# Editing a minibinder against HrgA

The target was the HrgA protein from the spotted fever group.

Target sequence: MSFFDHKTAIIKLLKTHAGKEFTASKIATWLVDTYPEEAKKKEEASNDKRLLNAKSKVRKRKIIIMIYRHTLNRLLRTI

Starting binder: MSKKDADIIVNFIDEVFYGGKPNEGEPTISLPLESPTVEAGKKVLKKYENMSFKDFLKSMKKVPKIKKRGMSDKDIKNEYNRFKFLQELYP

Co-folded model of the target and the binder:
Amino acid sequence: MSFFDHKTAIIKLLKTHAGKEFTASKIATWLVDTYPEEAKKKEEASNDKRLLNAKSKVRKRKIIIMIYRHTLNRLLRTI
Amino acid sequence: MSKKDADIIVNFIDEVFYGGKPNEGEPTISLPLESPTVEAGKKVLKKYENMSFKDFLKSMKKVPKIKKRGMSDKDIKNEYNRFKFLQELYP
């Protein structure tokens, strides 16, 4: 069992890539690719109708990335 | 926080969260390369490790950039959250 903390993951990303600028979209894609089990947990916990109605892995991935991006935009604006 | 230190932190936040420029789209974040601004900012982060929001708010209202931007108490709360995030980034 692991506790997933978006903030801790972002800090790790930044420290491995000093001087590189990251948008919410880049971070979202990186999170899904780097922590697929946590992305699956987020998918299973979501009540998003677009995600519930998605019929392919490709469409589900797009929607999950969009959900992460929305959360990250809010985080980056308010941290 | 002194006015000098508050100016340093405002500039440091700008560098991390907007590349030192206004956001023209999606918010961005970067770990800036070492520079005098970054070195000064790290010292201020450590100096005010336990600063409350109330004291931070008071300090920020004296900063010319904060006044010029017309930042509300809510906007300054966001700056405080960024200040605390920077303290996690540079423990």

All structures and binding effects here were predicted by a model, and experiments might show otherwise.

## Trial 1

The edit F85->Y added a hydroxyl to a ring in binder helix 5 that lay against target K7, I11 and I79. In terms of predicted binding, it made the binder far inferior to the parent, here the starting design. The variant could not be placed reliably on the target. The hydroxyl may have been hard to accommodate in this particular arrangement of mostly nonpolar neighbours.

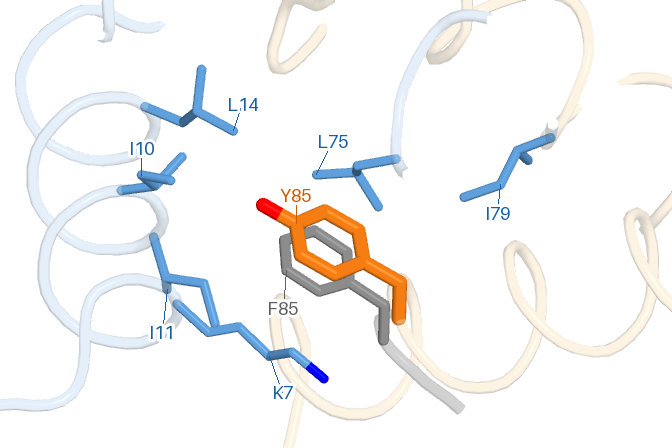
F85->Y, with the old side chain gray, the new one orange, and target residues including K7, I11 and I79 blue. Dashes in these pictures mark polar contacts in a single prediction; only those that persist from model to model count as bonds in the text.

## Trial 2

I29->N, S30->R and R82->G were made together. In the binder's loop, I29 touched target L14 and L76 and shared a backbone hydrogen bond with target F22, while S30 touched target E21. From helix 5, R82 hydrogen-bonded to the target backbone at L76 and R77. Our calculations indicated that the edits strongly disfavored complex formation. No dependable complex emerged, plausibly because a hydrophobic anchor and a hydrogen-bonding side chain disappeared at once.

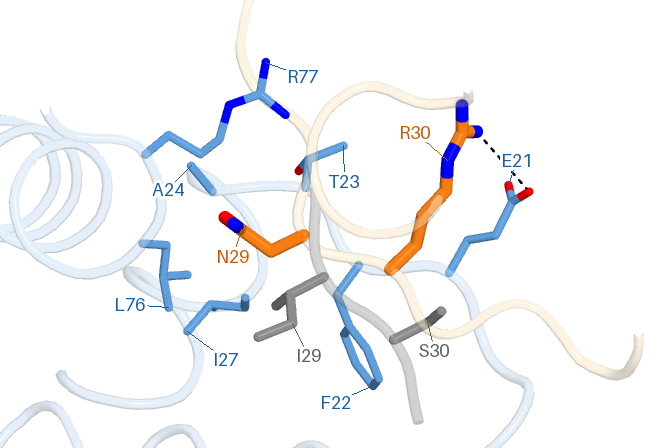
I29->N and S30->R, shown with target E21, F22 and L76.

## Trial 3

P27->V replaced a loop proline resting on target L76 and R77. N81->L replaced a helix 5 asparagine that touched target I79 and hydrogen-bonded to the backbone of target T78. Relative to the parent, the pair was predicted to disfavor complex formation. V27 reached only target L76, L81 found no lasting partner, and binder T28 lost its hydrogen bond to target E21. Removing the rigid proline may have loosened the loop.

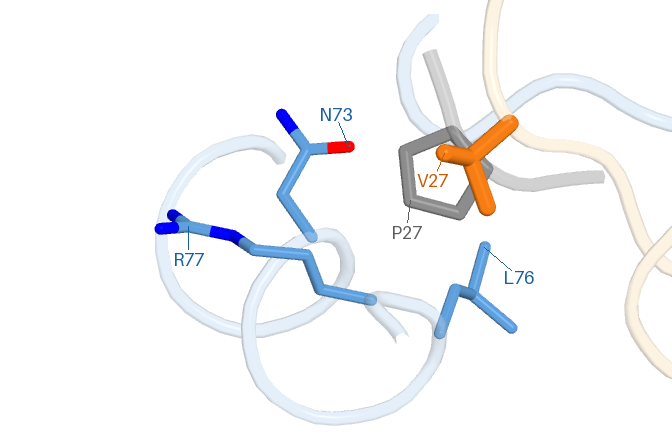
P27->V beside target N73, L76 and R77.

## Trial 4

L31->Y came with N81->V. Loop residue L31 lay against target L14, K15 and A18, with a backbone hydrogen bond to target G19, while N81 contacted target T78 and I79. In terms of modelled binding, the edits made the binder superior to the parent, and this variant became the new parent.

Y31 kept the leucine's contacts, and V81 only grazed target L75. Binder F17 and F85 left target I79, while F85 gained target L14 and binder L89 settled against target K15. Either the larger ring or a reseating of helix 5 could explain the gain.

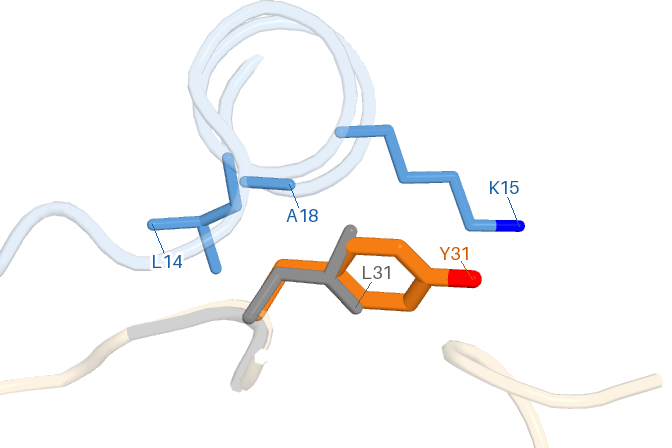
L31->Y beside target L14, K15 and A18.

## Trial 5

The edits were F17->I, R82->M and E88->F. Loop residue F17 brushed target L76, R82 hydrogen-bonded to the backbone of target R77, and E88 in helix 5 formed a salt bridge with target K7. Our calculations indicated that the set strongly disfavored complex formation. The model found no convincing placement. Methionine cannot supply arginine's side-chain hydrogen bonds, which may have contributed.

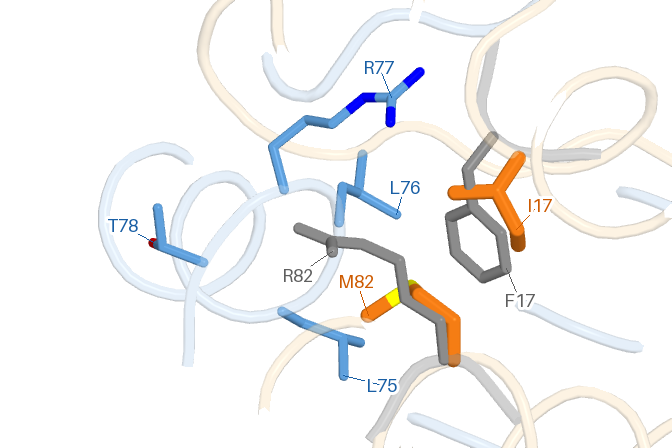
R82->M and F17->I near target L75 to T78, with the variant laid onto the parent's pose.

## Trial 6

G19->I, E88->F and L89->I were combined. The binder's loop residue G19 had no stable contact, E88 paired with target K7, and L89 touched target I11 and K15, its backbone hydrogen-bonding to the latter. Relative to the parent, the edits seemed in the model to disfavor complex formation. I19 reached target R77, T78 and I79, and F88 met target K7 and I11, but I89 kept only target I11. The added nonpolar contact apparently did not repay the lost salt bridge and hold on target K15.

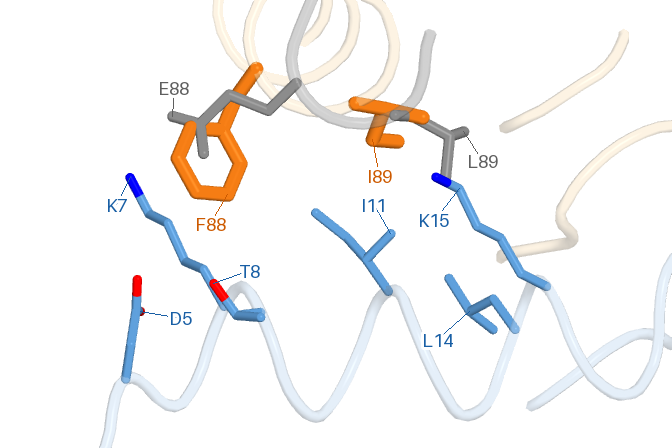
E88->F and L89->I, shown with target K7, I11 and K15.

## Trial 7

E88->K reversed the charge of the helix 5 residue that paired with target K7. For binding, the edit was predicted to make the binder superior to the parent, and it was carried forward. K88 formed a salt bridge with target D5 while lying along target K7. The aspartate was probably the better charged partner from this position, with lysine's long chain adding some packing.

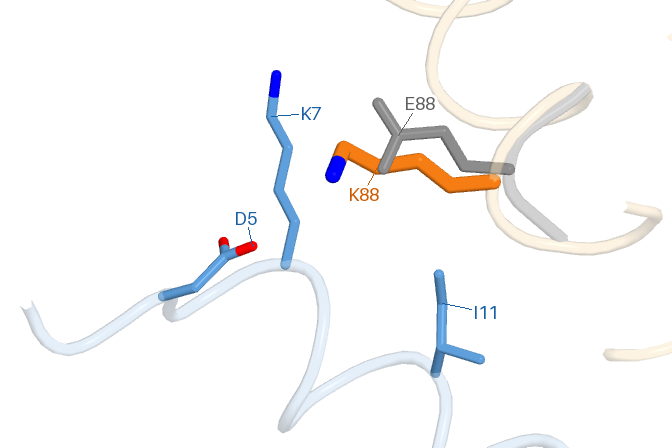
E88->K beside target D5, K7 and I11.

## Trial 8

This trial joined R69->L, V81->Y and R82->D. R69 in helix 4 had no lasting contact, and V81 grazed target L75. R82 lay against target L75 and R77 and hydrogen-bonded to the target backbone at R74 and L75. Our calculations indicated that the edits greatly disfavored complex formation. No trustworthy pose resulted. Short, negative aspartate cannot donate hydrogen bonds to backbone carbonyls, a likely cost, though the bulky tyrosine may also have interfered.

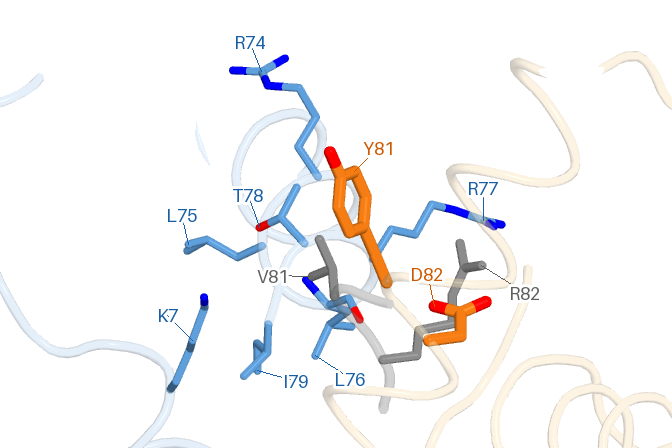
R82->D and V81->Y, shown with target K7 and R74 to I79.

## Trial 9

T28->Y and S30->W enlarged two loop residues, and F85->L shrank one in helix 5. T28 hydrogen-bonded to target E21 and touched target F22, S30 touched target E21, and F85 sat among target K7, I11, L14 and L75. Relative to the parent, the set was predicted to disfavor complex formation strongly. The binder's position became uncertain, perhaps through crowding at the loop or poorer filling of the hydrophobic patch.

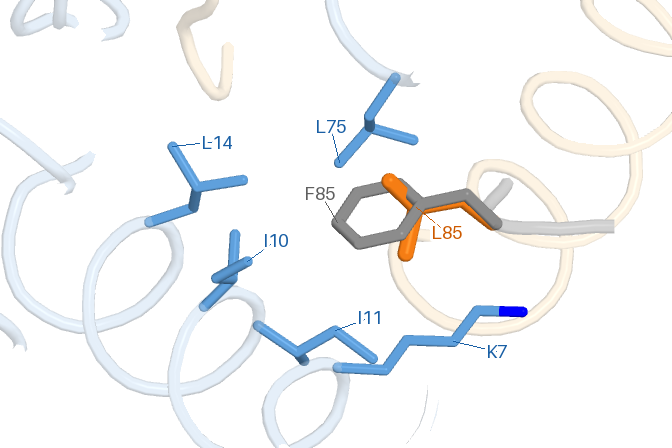
F85->L among target K7, I10, I11, L14 and L75.

## Trial 10

G20->A added a methyl group at a binder loop position with no persistent target contact. In predicted binding, it left the binder on par with the parent, which was retained. A20 merely skimmed target T78, presumably too lightly to matter.

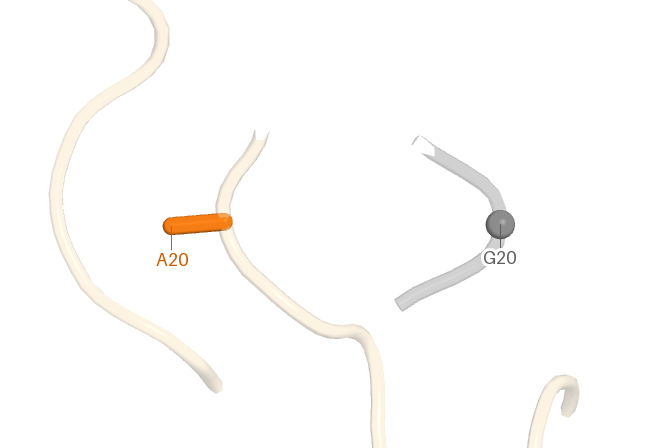
G20->A, with the parent laid onto the new pose and no target residue near enough to draw.

## Trial 11

Y18->R, G20->A and P64->K were made together. Loop residue Y18 lightly touched target E21, while G20 and the helix 4 residue P64 had no regular partners. Our calculations indicated that the edits favored complex formation, and all three entered the parent.

R18 formed a salt bridge with target E21, A20 brushed target R77, and K64 made no lasting contact. The backbone of binder F17 also gained a hydrogen bond to target R77. Since G20->A alone had been neutral, the salt bridge was an attractive explanation, although Y18->R was never tested separately.

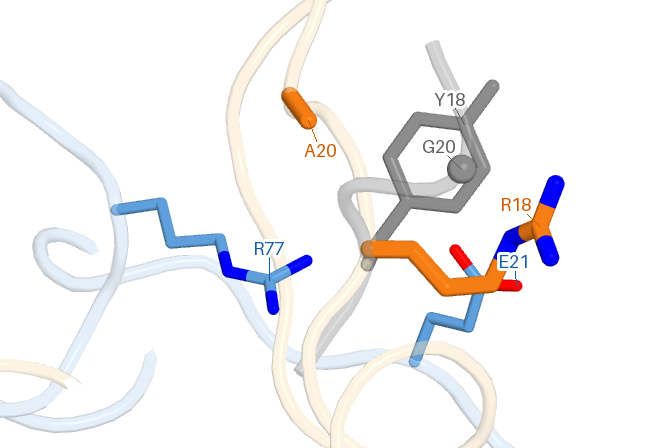
Y18->R and G20->A beside target E21 and R77.

## Trial 12

The edits were A20->G, K77->R and L89->R. Binder A20 grazed target R77, binder K77 in helix 5 sat near the similarly charged target R74, and L89 contacted target I11 and K15. Relative to the parent, the set appeared in the calculations to disfavor complex formation severely. No reliable arrangement was found. Arginine at 89 would put a positive charge beside a hydrophobic residue and a lysine, a plausible mismatch.

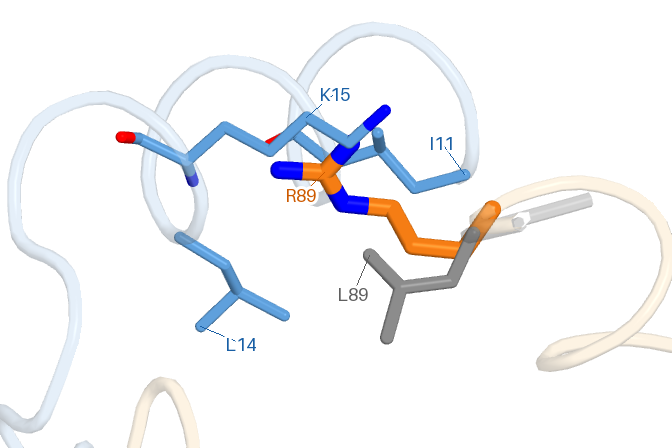
L89->R near target I11, L14 and K15, with the variant laid onto the parent's pose.

## Trial 13

F85->Y was tried again, with the ring now among target K7, I11, L14 and L75. In terms of computed binding, the variant was on par with the parent, and it was not kept. Y85 gained a hydrogen bond to the backbone of target K7 but lost target L14, possibly an even trade. The contrast with trial 1 suggested that an edit's effect depended on the surrounding interface.

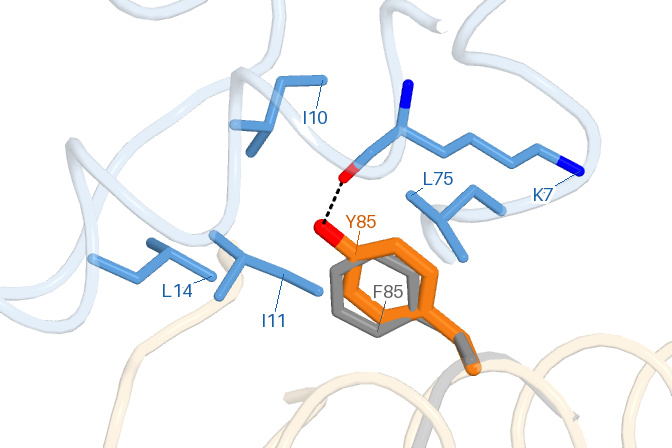
F85->Y among target K7, I10, I11, L14 and L75.

## Trial 14

V81->Q put a longer, polar side chain where valine leaned on target R74. Our calculations indicated that it was roughly neutral toward complex formation, so the parent stayed. Q81 only brushed target L75. Binder N78 lost its hydrogen bond to target R74, but binder K77 was no longer close to that positive charge, and these effects may have cancelled.

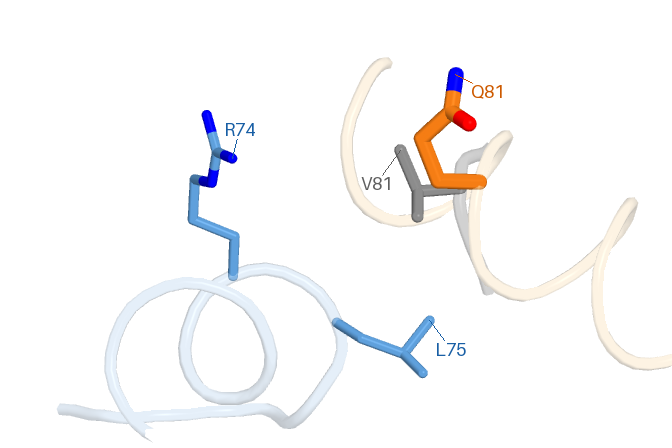
V81->Q beside target R74 and L75.

## Trial 15

F17->L changed a loop residue that lay against target L75 and R77 and hydrogen-bonded to the latter through its backbone. Relative to the parent, it was predicted to disfavor complex formation strongly. The binder shifted, and L17 met target I79 instead. Despite new contacts along binder residues 26 to 28, the salt bridges from binder D14 to target R77 and binder R18 to target E21 broke. The aromatic ring probably held the binder where those pairs could form.

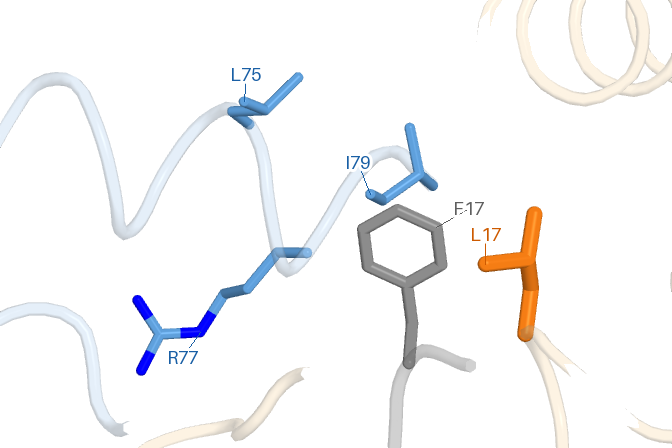
F17->L, shown with target L75, R77 and I79.

## Trial 16

A20->G, T28->G and N78->D were combined. A20 skimmed target R77, T28 touched target F22 and hydrogen-bonded to target E21, and N78 in helix 5 hydrogen-bonded to target R74. In expected binding, the edits made the binder inferior to the parent. D78 formed salt bridges with target R74 and R77, but binder D14 and F17 lost hold of target R77, and G28 kept only faint contacts. Those losses, perhaps with extra flexibility from the glycines, seemingly outweighed the new charge pairs.

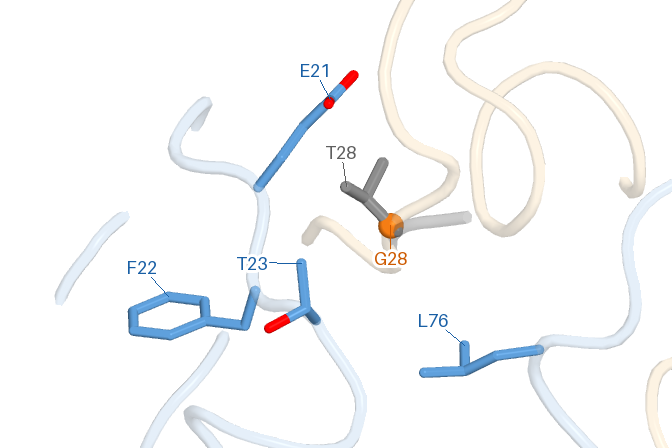
T28->G beside target E21, F22, T23 and L76.

## Trial 17

T28->N changed the loop threonine that engaged target E21 and F22, and L89->F enlarged the leucine against target I11 and K15. Our calculations indicated that the pair strongly disfavored complex formation. N28 touched target E21 and T23 but lost the hydrogen bond and the contact with target F22. F89 leaned on target I11 and L14, keeping only its backbone hydrogen bond to target K15. These modest changes did not clearly explain so large a drop.

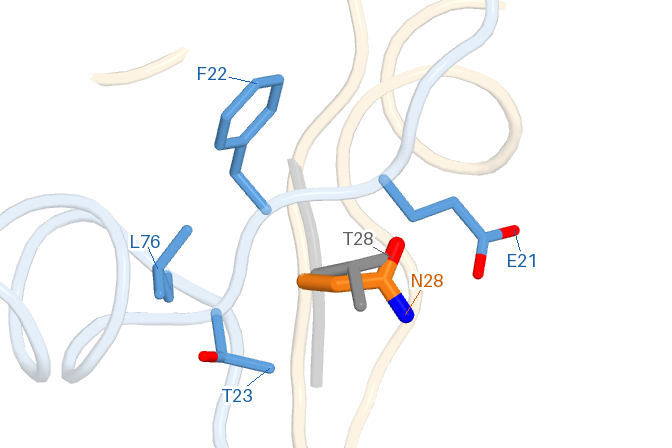
T28->N beside target E21, F22, T23 and L76.

## The final design and what the target favored

The best design came from trial 11 and was predicted to bind far better than the start. It carried Y18->R, G20->A, L31->Y, P64->K, N81->V and E88->K.

Final binder: MSKKDADIIVNFIDEVFRGAKPNEGEPTISYPLESPTVEAGKKVLKKYENMSFKDFLKSMKKVKKIKKRGMSDKDIKNEYVRFKFLQKLYP

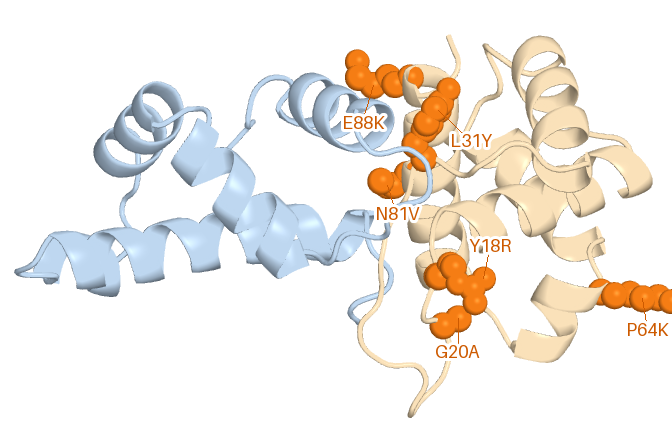
The final complex, with the target pale blue, the binder pale orange, and side chains that differ from the start as orange spheres.

The predictions favored hydrophobic cover for target I11, L14, L75 and L76, supplied by binder F17, I29, Y31, F85 and L89. Position 17 preferred its aromatic ring to leucine, while position 85 accepted tyrosine only in the later background. Binder residues 29 and 31 also bonded to the target's backbone, beside a threonine at 28 that hydrogen-bonded to target E21.

Around that core, the model favored complementary charges: lysine at binder 88 for target D5, probably arginine at 18 for target E21, and the original aspartate at 14 for target R77. Arginine at binder 82 gripped the target backbone from R74 to L76, whereas position 81 tolerated either valine or glutamine.

The predictions argued against shrinking binder F17 or adding contacts at the expense of existing ones. Every variant that replaced binder T28, I29, R82 or L89 also fared worse, although always alongside other edits.